# Substitutions in a nanobody designed against a YlxM family protein

The target is a YlxM family DNA-binding protein from Kallipyga: MDPKIEIGLLLSAYGSLLTDNQEDLMEAYYFNDLSLQEIADNAGISKQAVSDQVRKARTKLRKMEDKVHHVEMVLACQSVIEDLDRTVNELDPENSGRIKALINQLNTILFKERREG

The starting nanobody, numbered sequentially rather than by an antibody scheme, is: QVQLQESGGGLVQAGGSLRLSCAASGRRIYRNLIGWFRQAPGKEREFVAAIIWLEGETKYVDSVKGRFTISRDNSKNTVYLEMNSLKPEDTAVYYCGAINPYILVVIDPEIFDYWGQGTQVTVSS

The two are predicted to dock like this:
């Protein structure tokens, strides 16, 4: 798996469990396309300190997944939900509204972060 | 709390092009799936295109594949919809919507939490 994709999935699952500073550095590095030096300049700390903080946050995220396996479960469910949605659309696209509503409910239960959690 | 603002709509001749922008603001925008939807008068809002932050994974409704391209500028927290080869049936109010999912799975307007105000696209023959 591409490390950027792996980290993205881990941050979606566990990012709220990091400190705000750790998540800020991870977002800046992995998603805002900032270099370690740019982050260091903005934060007023050394490049090595940024690198250490990013590494520690990445390690923490991986340890959480090693214990919880939430990302693993979500990925295992993804293809099943996609296959279910496709199958429903193929069988009876105009009369499948209730089934599509149930699929949307499953999608929300399994894949949506809680807004006030 | 995510706030969305669309821009870039207008009047264009059939075969022409437009670029829509969805500027997103709020905390942890990178966690959101952002999608474009459209609503013609008297019709329900329908999915057009979506992108998530992971790897830029994209999905399109079949009627726009090959003509529309969704993309993202991470530094500006902005999602773009480049619309080419426009047809009169593309005329609608275009909305961007946001939801905070783990992955891109099933896309339906009923599950989206945040919406912009919309931008009108009119394609004349």
């Amino acid at each position: 798996m591409d490390p950027k994709i792996e980290i993205g999935l881990l941050l979606s699952a566990y990012g709220s469990l990091l400190t705000d500073n750790q998540e800020d550095l991870m977002e800046a590095y992995y998603f805002n396309d900032l270099s370690l030096q740019e982050i260091a300049d903005n934060a007023g700390i050394s490049k090595q300190a940024v690198s250490d903080q990013v590494r520690k946050a990445r390690t923490k995220l991986r340890k959480m997944e090693d214990k919880v396996h939430h990302v693993e479960m979500v990925l295992a469910c993804q293809s099943v939900i996609e296959d279910l949605d496709r199958t429903v659309n193929e069988l009876d696209p105009e009369n499948s509204g209730r089934i599509k509503a149930l699929i949307n409910q499953l999608n929300t239960i399994l894949f949506k972060e809680r807004r006030e959690g | 709390q995510v706030q969305l603002q669309e821009s870039g709509g207008g009047l264009v001749q059939a075969g022409g092009s437009l670029r829509l922008s969805c500027a997103a603001s709020g905390r942890r925008i990178y966690r959101n799936l952002i999608g474009w939807f459209r609503q013609a008068p008297g019709k329900e809002r329908e999915f057009v295109a979506a992108i998530i932050w992971l790897e830029g994974e994209t999905k399109y409704v079949d009627s726009v594949k090959g003509r529309f391209t969704i993309s993202r500028d991470n530094s500006k927290n902005t999602v773009y919809l480049e619309m080419n080869s426009l047809k009169p049936e593309d005329t609608a109010v275009y909305y961007c919507g946001a939801i905070n999912p783990y992955i891109l799975v099933v896309i339906d307007p009923e599950i989206f939490d945040y919406w912009g105000q919309g931008t009108q696209v009119t394609v004349s023959s």

Nothing here is measured in a laboratory: every structure and every effect is a computed prediction.

## N100A and Y102F

Both substitutions fall in the binder's CDR3. Asn100 hydrogen-bonds to target Glu113 through side chain and backbone, while Tyr102 rests against target Ser12, Ala13, His70, Phe111 and Glu113 and shares a backbone hydrogen bond with Phe111.

The pair is predicted to be deleterious. No reliable pose emerges, and the loss of the amide cannot be separated here from that of the hydroxyl. The starting nanobody remains the template, the best design so far.

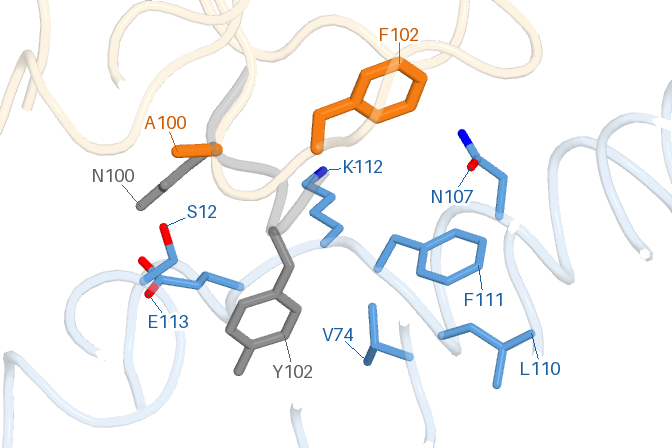
N100A and Y102F laid onto the template's pose, with old side chains gray, new ones orange, and target residues, including Ser12, Phe111 and Glu113, blue. Only one of the repeated predictions is pictured each time, with dashes for its possible hydrogen bonds; a bond that most other predictions lack is treated as absent in the text.

## N100A

This design keeps Tyr102 and changes only Asn100, the binder's hydrogen-bonding partner for target Glu113.

Alone, the substitution is predicted to be deleterious, and the complex cannot be modelled with confidence. Alanine can still form backbone hydrogen bonds, so the likely loss is the side-chain amide.

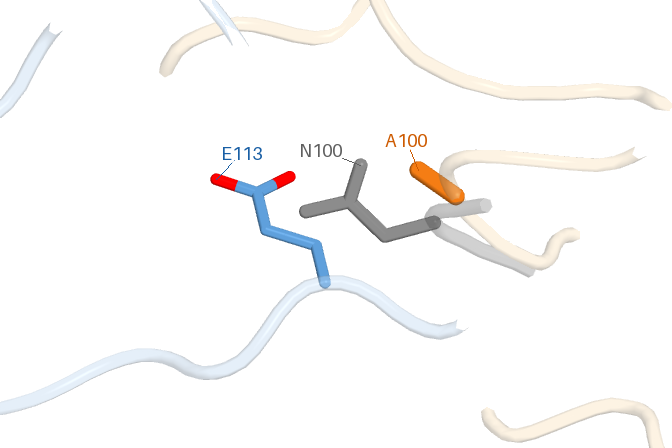
N100A beside target Glu113.

## I29L and N100G

Ile29 in CDR1, which only grazes target Glu27, becomes its isomer leucine. Binder Asn100 gives up the whole side chain it presents to target Glu113.

The predicted effect is deleterious, with no dependable pose. The missing amide could account for this, as with alanine, so the leucine cannot be judged.

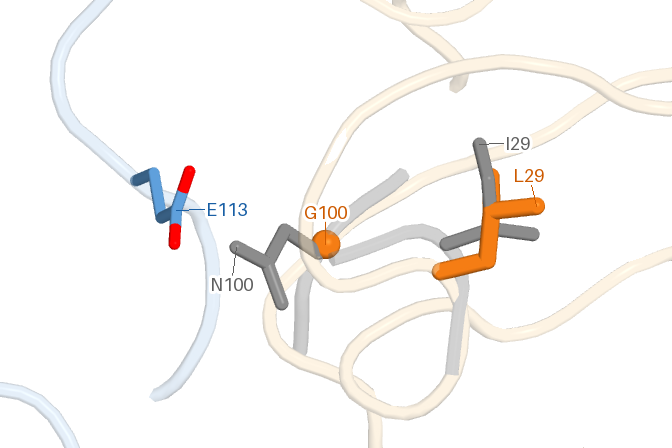
I29L and N100G, with target Glu113.

## Y102G

Glycine removes the CDR3 ring that lies between target Ser12, Ala13, His70, Phe111 and Glu113.

This is predicted to be deleterious, and the binder's placement becomes uncertain. The ring probably fills space between separate stretches of the target, and glycine may also loosen the loop.

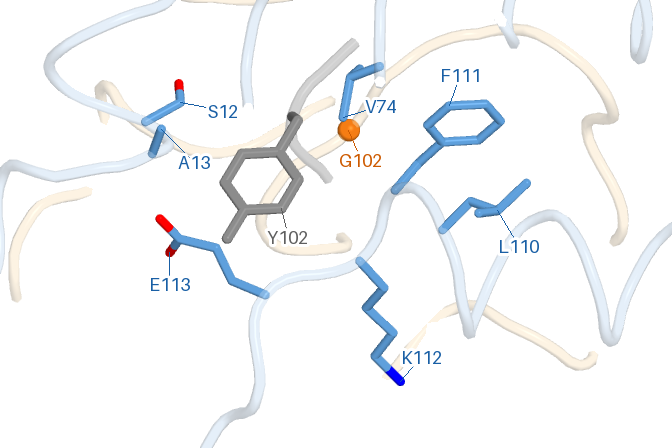
Y102G laid onto the template's pose, near target Ser12, Ala13, Phe111 and Glu113.

## Y30F and I99V

Tyr30 in CDR1 lies against target Leu11, Glu27 and Phe31 and hydrogen-bonds to Glu23. Ile99 in CDR3 has no consistent target partner.

Together the substitutions are predicted to be neutral, and the template stands. Phe30 meets target Phe31 and Asn32, and Val99 reaches target Lys112. Binder Arg27 takes over the salt bridge to target Asp24 from Arg28, and binder Arg31 pairs with target Glu27. These rearrangements may offset the lost hydrogen bond.

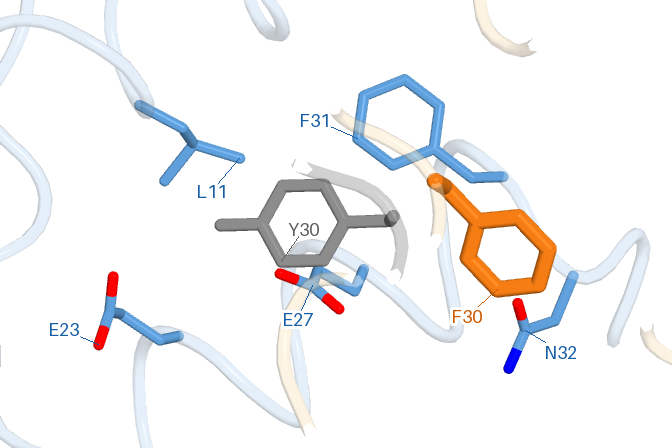
Y30F among target Leu11, Glu23, Glu27, Phe31 and Asn32.

## Y30R and D108P

Arginine replaces the binder ring that touches target Leu11, Glu27 and Phe31. In CDR3, proline replaces Asp108, which hydrogen-bonds to target Asn104.

The combination is predicted to be deleterious and yields no trustworthy pose. A charge may sit poorly against leucine and phenylalanine, while proline removes a hydrogen-bonding group and constrains the backbone. Either could be responsible.

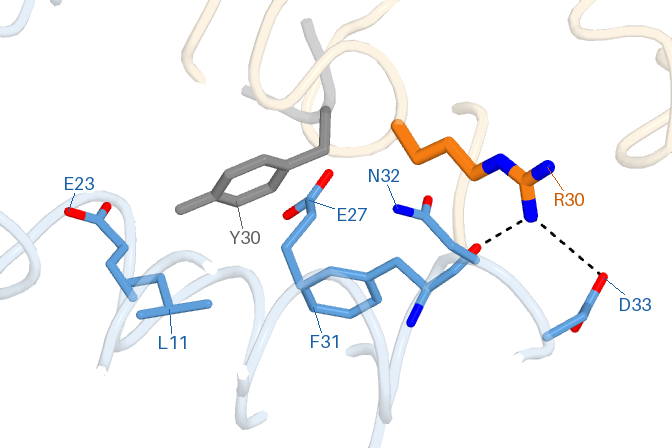
Y30R near target Leu11, Glu23, Glu27 and Phe31.

## V106N

Val106 in CDR3 sets a nonpolar side chain against target Asp85. Asparagine is similar in size but polar.

The substitution is predicted to be beneficial, and this design becomes the template. In a shifted pose, Asn106 lies against target Lys100 and Asn104, hydrogen-bonding to the backbone of the first and the side chain of the second. In CDR1, Arg27 gains salt bridges to target Glu23 and Asp24 as Arg28 loses those to target Asp20 and Asp24. The gain plausibly comes from exchanging a mismatched contact for hydrogen bonds.

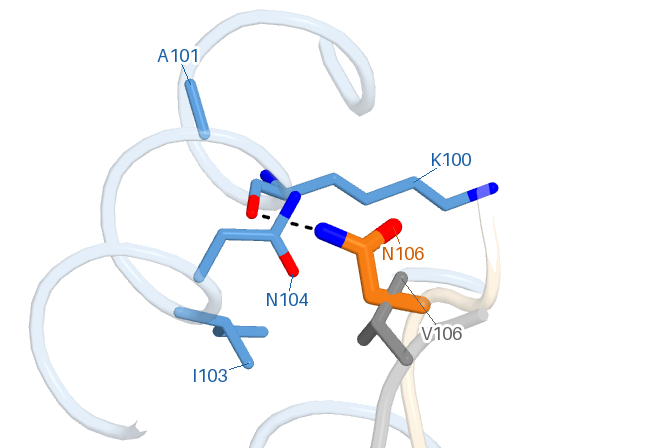
V106N near target Lys100 and Asn104, with the old binder laid onto the new pose.

## Y30M and N106W

Binder Tyr30, now against target Gly8, Leu11, Glu27 and Phe31, becomes a flexible methionine. Asn106, bonded to target Lys100 and Asn104, becomes tryptophan.

The prediction is strongly deleterious, with no credible pose to inspect. Tryptophan probably cannot reproduce the amide's hydrogen bonds, and methionine lacks the flat face of a ring, but their shares of the loss are unknown.

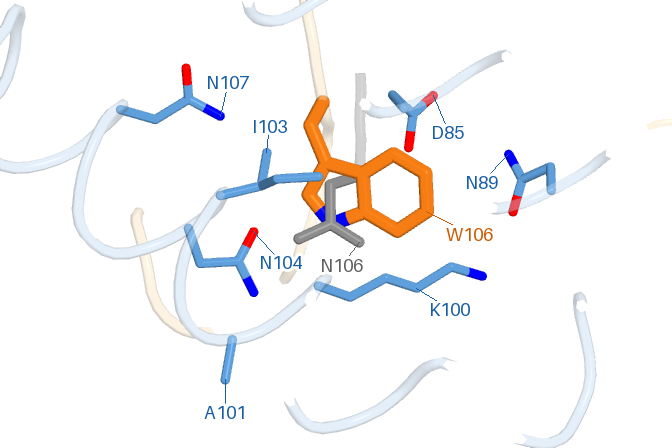
N106W near target Asp85, Lys100, Ile103 and Asn104.

## R31W and N106D

Arg31 in CDR1 forms salt bridges with target Glu23 and Glu113, touches Ser12 and hydrogen-bonds to the Leu11 backbone. Binder Asn106 bonds to target Asn104 and the Lys100 backbone.

Replacing both is predicted to be strongly deleterious, and the pose is unresolved. Tryptophan removes a positive charge from between acidic residues, and aspartate cannot donate a hydrogen bond to a backbone carbonyl. Both are plausible causes.

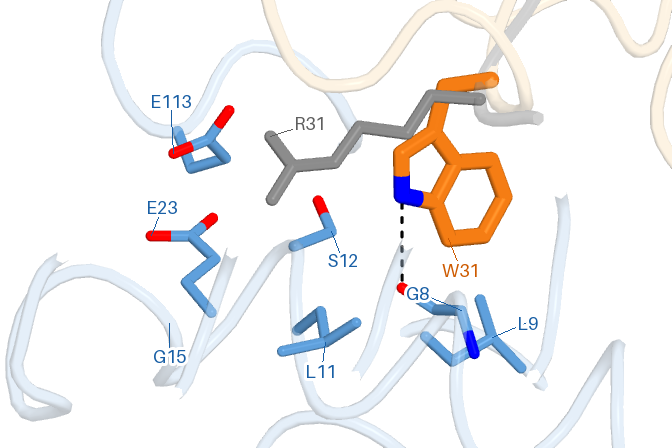
R31W among target Leu11, Ser12, Glu23 and Glu113.

## P101V and I103N

In CDR3, Pro101 brushes target Asn107 and Phe111, while Ile103 sits among target Gln78, Ile81, Asn107 and Phe111.

The pair is predicted to be beneficial and enters the template. Val101 makes fuller contact with target Asn107 and Phe111, and Asn103 hydrogen-bonds to that same Asn107. Nearby, binder Tyr102 gains a hydrogen bond to target Ser12, and Val105 meets target Ile81. An amide may suit this partly polar patch, though neither substitution is tested alone.

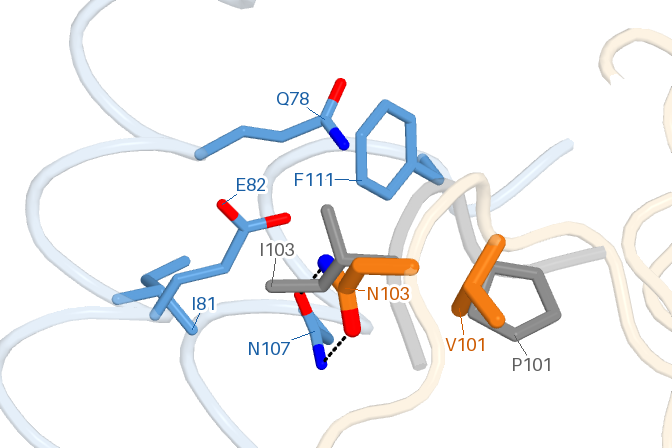
P101V and I103N with target Gln78, Ile81, Asn107 and Phe111.

## N100A and N106G

Two CDR3 amides are removed: Asn100, now hydrogen-bonded to the backbone of target Phe111, and Asn106, bonded to target Lys100 and Asn104.

Their removal is predicted to be deleterious. Ala100 only skims target Phe111 and Lys112, Gly106 hardly reaches target Asn104, and binder Val101 loses target Asn107. The loop appears to lose its polar anchors.

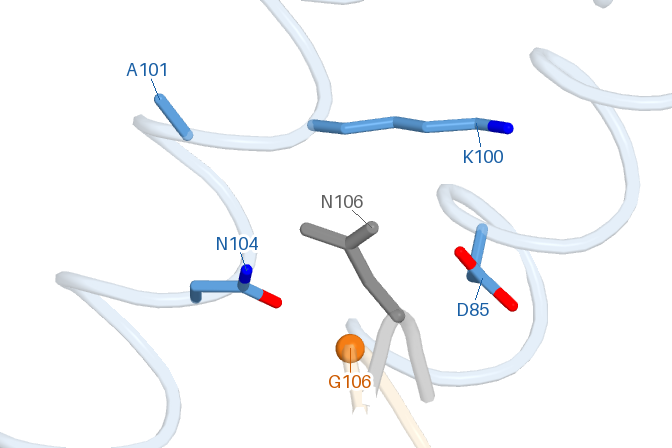
N106G near target Asp85, Lys100 and Asn104.

## Y114S

Tyr114, at the end of CDR3, makes no persistent contact with the target and is reduced to serine.

The change is predicted to be neutral and is not kept. Ser114 likewise finds no partner, which probably explains the tolerance. A new salt bridge between binder Arg27 and target Asp20 brings no evident advantage.

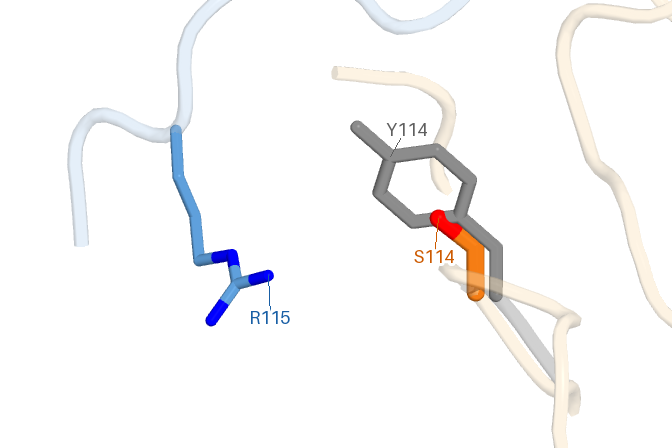
Y114S with target Arg115.

## L54Y and D113S

Leu54 in CDR2 nestles against target Ile5, Gly8, Leu9 and Phe31. Binder Asp113 in CDR3 has no stable contact in this template.

A strongly deleterious effect is predicted. Tyr54 keeps target Ile5 and Phe31 but loses Gly8 and Leu9, and Ser113 merely grazes target Lys112 and Arg115. Binder Tyr30 also leaves target Gly8, and Arg28 loses its bonds to target Glu27 and Glu113. Tyrosine may be too bulky for this shallow patch, although the lost charge at binder position 113 could contribute.

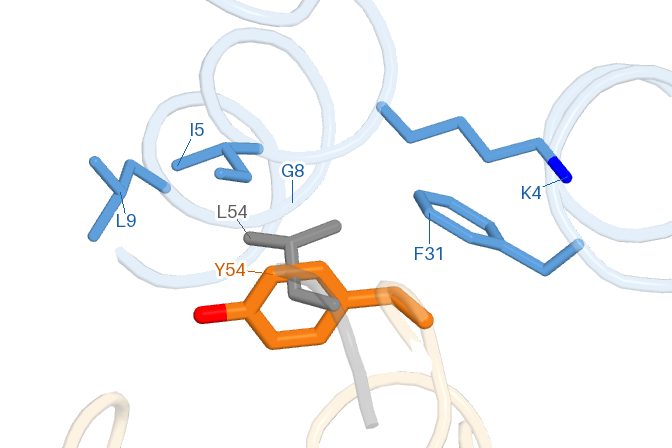
L54Y near target Ile5, Gly8, Leu9 and Phe31.

## N100G and N106F

Binder Asn100 and Asn106, which hydrogen-bond to the target backbone at Phe111 and Lys100 respectively, become glycine and phenylalanine.

These substitutions are predicted to be deleterious. Gly100 makes a backbone hydrogen bond with target Glu113, and Phe106 spreads over target Asp85, Lys100, Ile103 and Asn104, but binder Tyr102 parts from target Ser12. Broader packing apparently does not repay the loss of the amides.

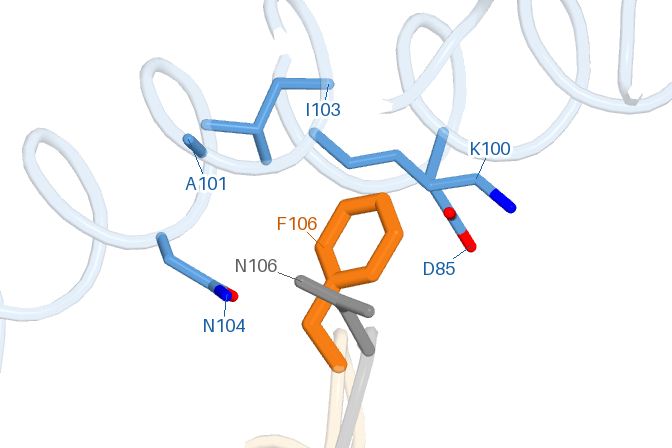
N106F among target Asp85, Lys100, Ile103 and Asn104.

## E55D and V101G

Glu55 in CDR2, which touches target Ile5, is shortened by one methylene. Val101 in CDR3 loses the side chain that meets target Asn107 and Phe111.

The predicted effect is beneficial, and both substitutions are carried forward. Asp55 still touches target Ile5, Gly101 has only glancing contact with target Phe111, and binder Arg28 loses its salt bridge to target Glu113. The contacts do not explain the gain.

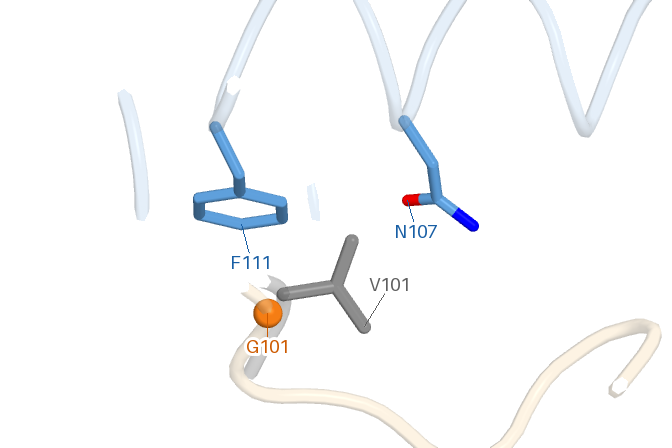
V101G beside target Asn107 and Phe111.

## W53L and Y102F

Trp53 in CDR2 has no lasting contact in this template. Binder Tyr102 lies against target Leu9, Ser12 and Phe111, hydrogen-bonding to Ser12 and, through its backbone, to Gln78.

The pair is predicted to be beneficial and updates the template. Leu53 settles on target Phe31 as binder Leu54 leaves it, and Phe102 keeps the ring's packing without the hydrogen bonds. Binder Arg28 regains target Glu113, while Arg31 loses its bonds to target Leu11 and Glu23. The smaller leucine may fit better, and the hydroxyl seems dispensable here, but the credit cannot be divided.

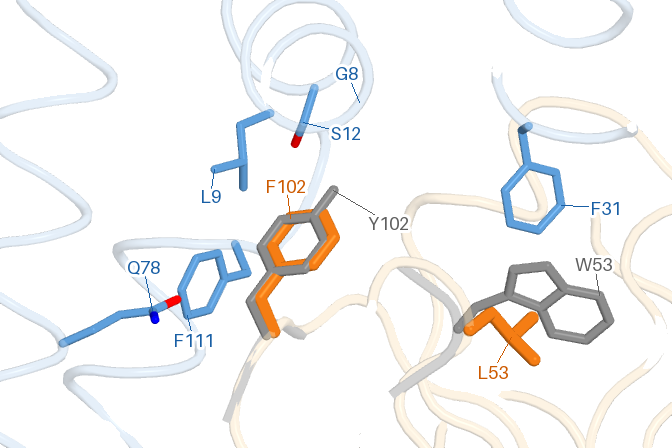
W53L and Y102F with target Leu9, Ser12, Phe31 and Phe111.

## N32K and L33V

Binder Asn32 and Leu33, neighbours in CDR1, have no regular contact with the target. One gains a positive charge and the other shrinks.

The outcome is predicted to be neutral, so the template is unchanged. Lys32 just reaches target Glu113, and Val33 stays out of contact. Changes elsewhere seem to cancel: binder Asn103, for example, gains a hydrogen bond to target Gln78, while Ile29 leaves target Phe31.

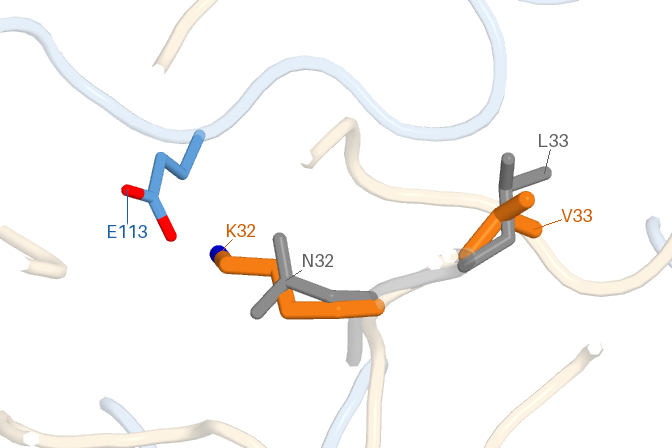
N32K and L33V with target Glu113.

## Y30F and N106G

Binder Tyr30 now contacts target Gly8, Leu11, Ser12, Glu27 and Phe31 and hydrogen-bonds to the backbone of Leu11 and Ser12. Binder Asn106 bonds to the backbone of target Lys100.

This combination is predicted to be strongly deleterious. Phe30 retains most of the packing without the hydrogen bonds, Gly106 scarcely meets target Asn104, and the CDR1 salt bridges rearrange. Lost bonds to the target backbone are the likely cost. Y30F is part of a neutral pair earlier, which may point to Gly106, but the hydroxyl has a different partner in that pose.

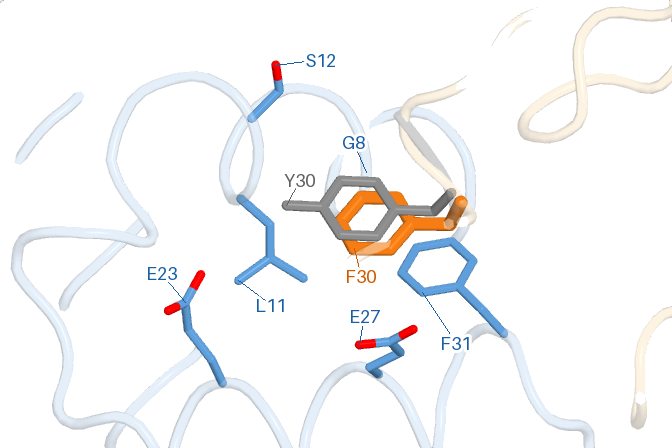
Y30F among target Gly8, Leu11, Ser12, Glu27 and Phe31.

## The resulting design and what the target favors

The best design is the template reached with W53L and Y102F. Relative to the start it carries W53L, E55D, P101G, Y102F, I103N and V106N, and its predicted interface is far better and confidently modelled.

Its sequence is: QVQLQESGGGLVQAGGSLRLSCAASGRRIYRNLIGWFRQAPGKEREFVAAIILLDGETKYVDSVKGRFTISRDNSKNTVYLEMNSLKPEDTAVYYCGAINGFNLVNIDPEIFDYWGQGTQVTVSS

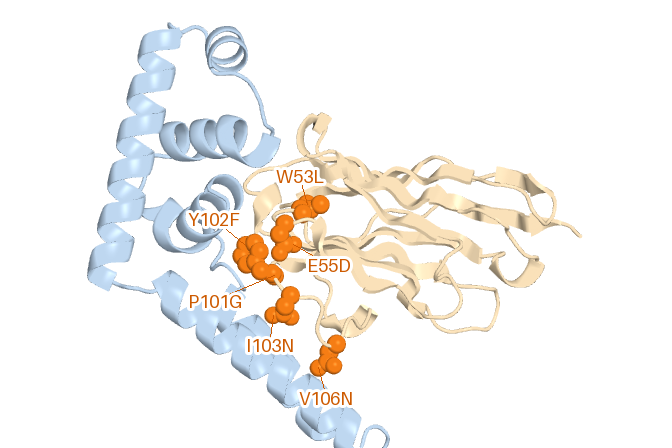
The whole final complex, with the target pale blue, the binder pale orange and the side chains that differ from the start as orange spheres.

The predictions favor small amides in CDR3: Asn100 at the target backbone around Phe111 and Glu113, Asn103 at target Asn107, and Asn106 at the backbone of target Lys100. Single substitutions support positions 100 and 106, whereas the case for 103 rests on a pair. Position 102 favors an aromatic ring against target Leu9, Ser12 and Phe111, and phenylalanine suffices.

Across target Ile5, Gly8, Leu9 and Phe31, the favored binder presents leucines at 53 and 54 and a tyrosine at 30. Its arginines at 27, 28 and 31 complement target Asp20, Glu23, Asp24 and Glu113. Binder positions 32, 33, 99 and 114 tolerate the changes tried, and 101 needs no side chain.

The predictions disfavor trimming Asn100 or removing the ring at 102. On the evidence of paired substitutions, they also disfavor glycine, aspartate or aromatics at 106, tyrosine at 54, arginine or methionine at 30, and tryptophan at 31. On this target, well-placed hydrogen bonds and a snug nonpolar fit are predicted to count for more than added bulk.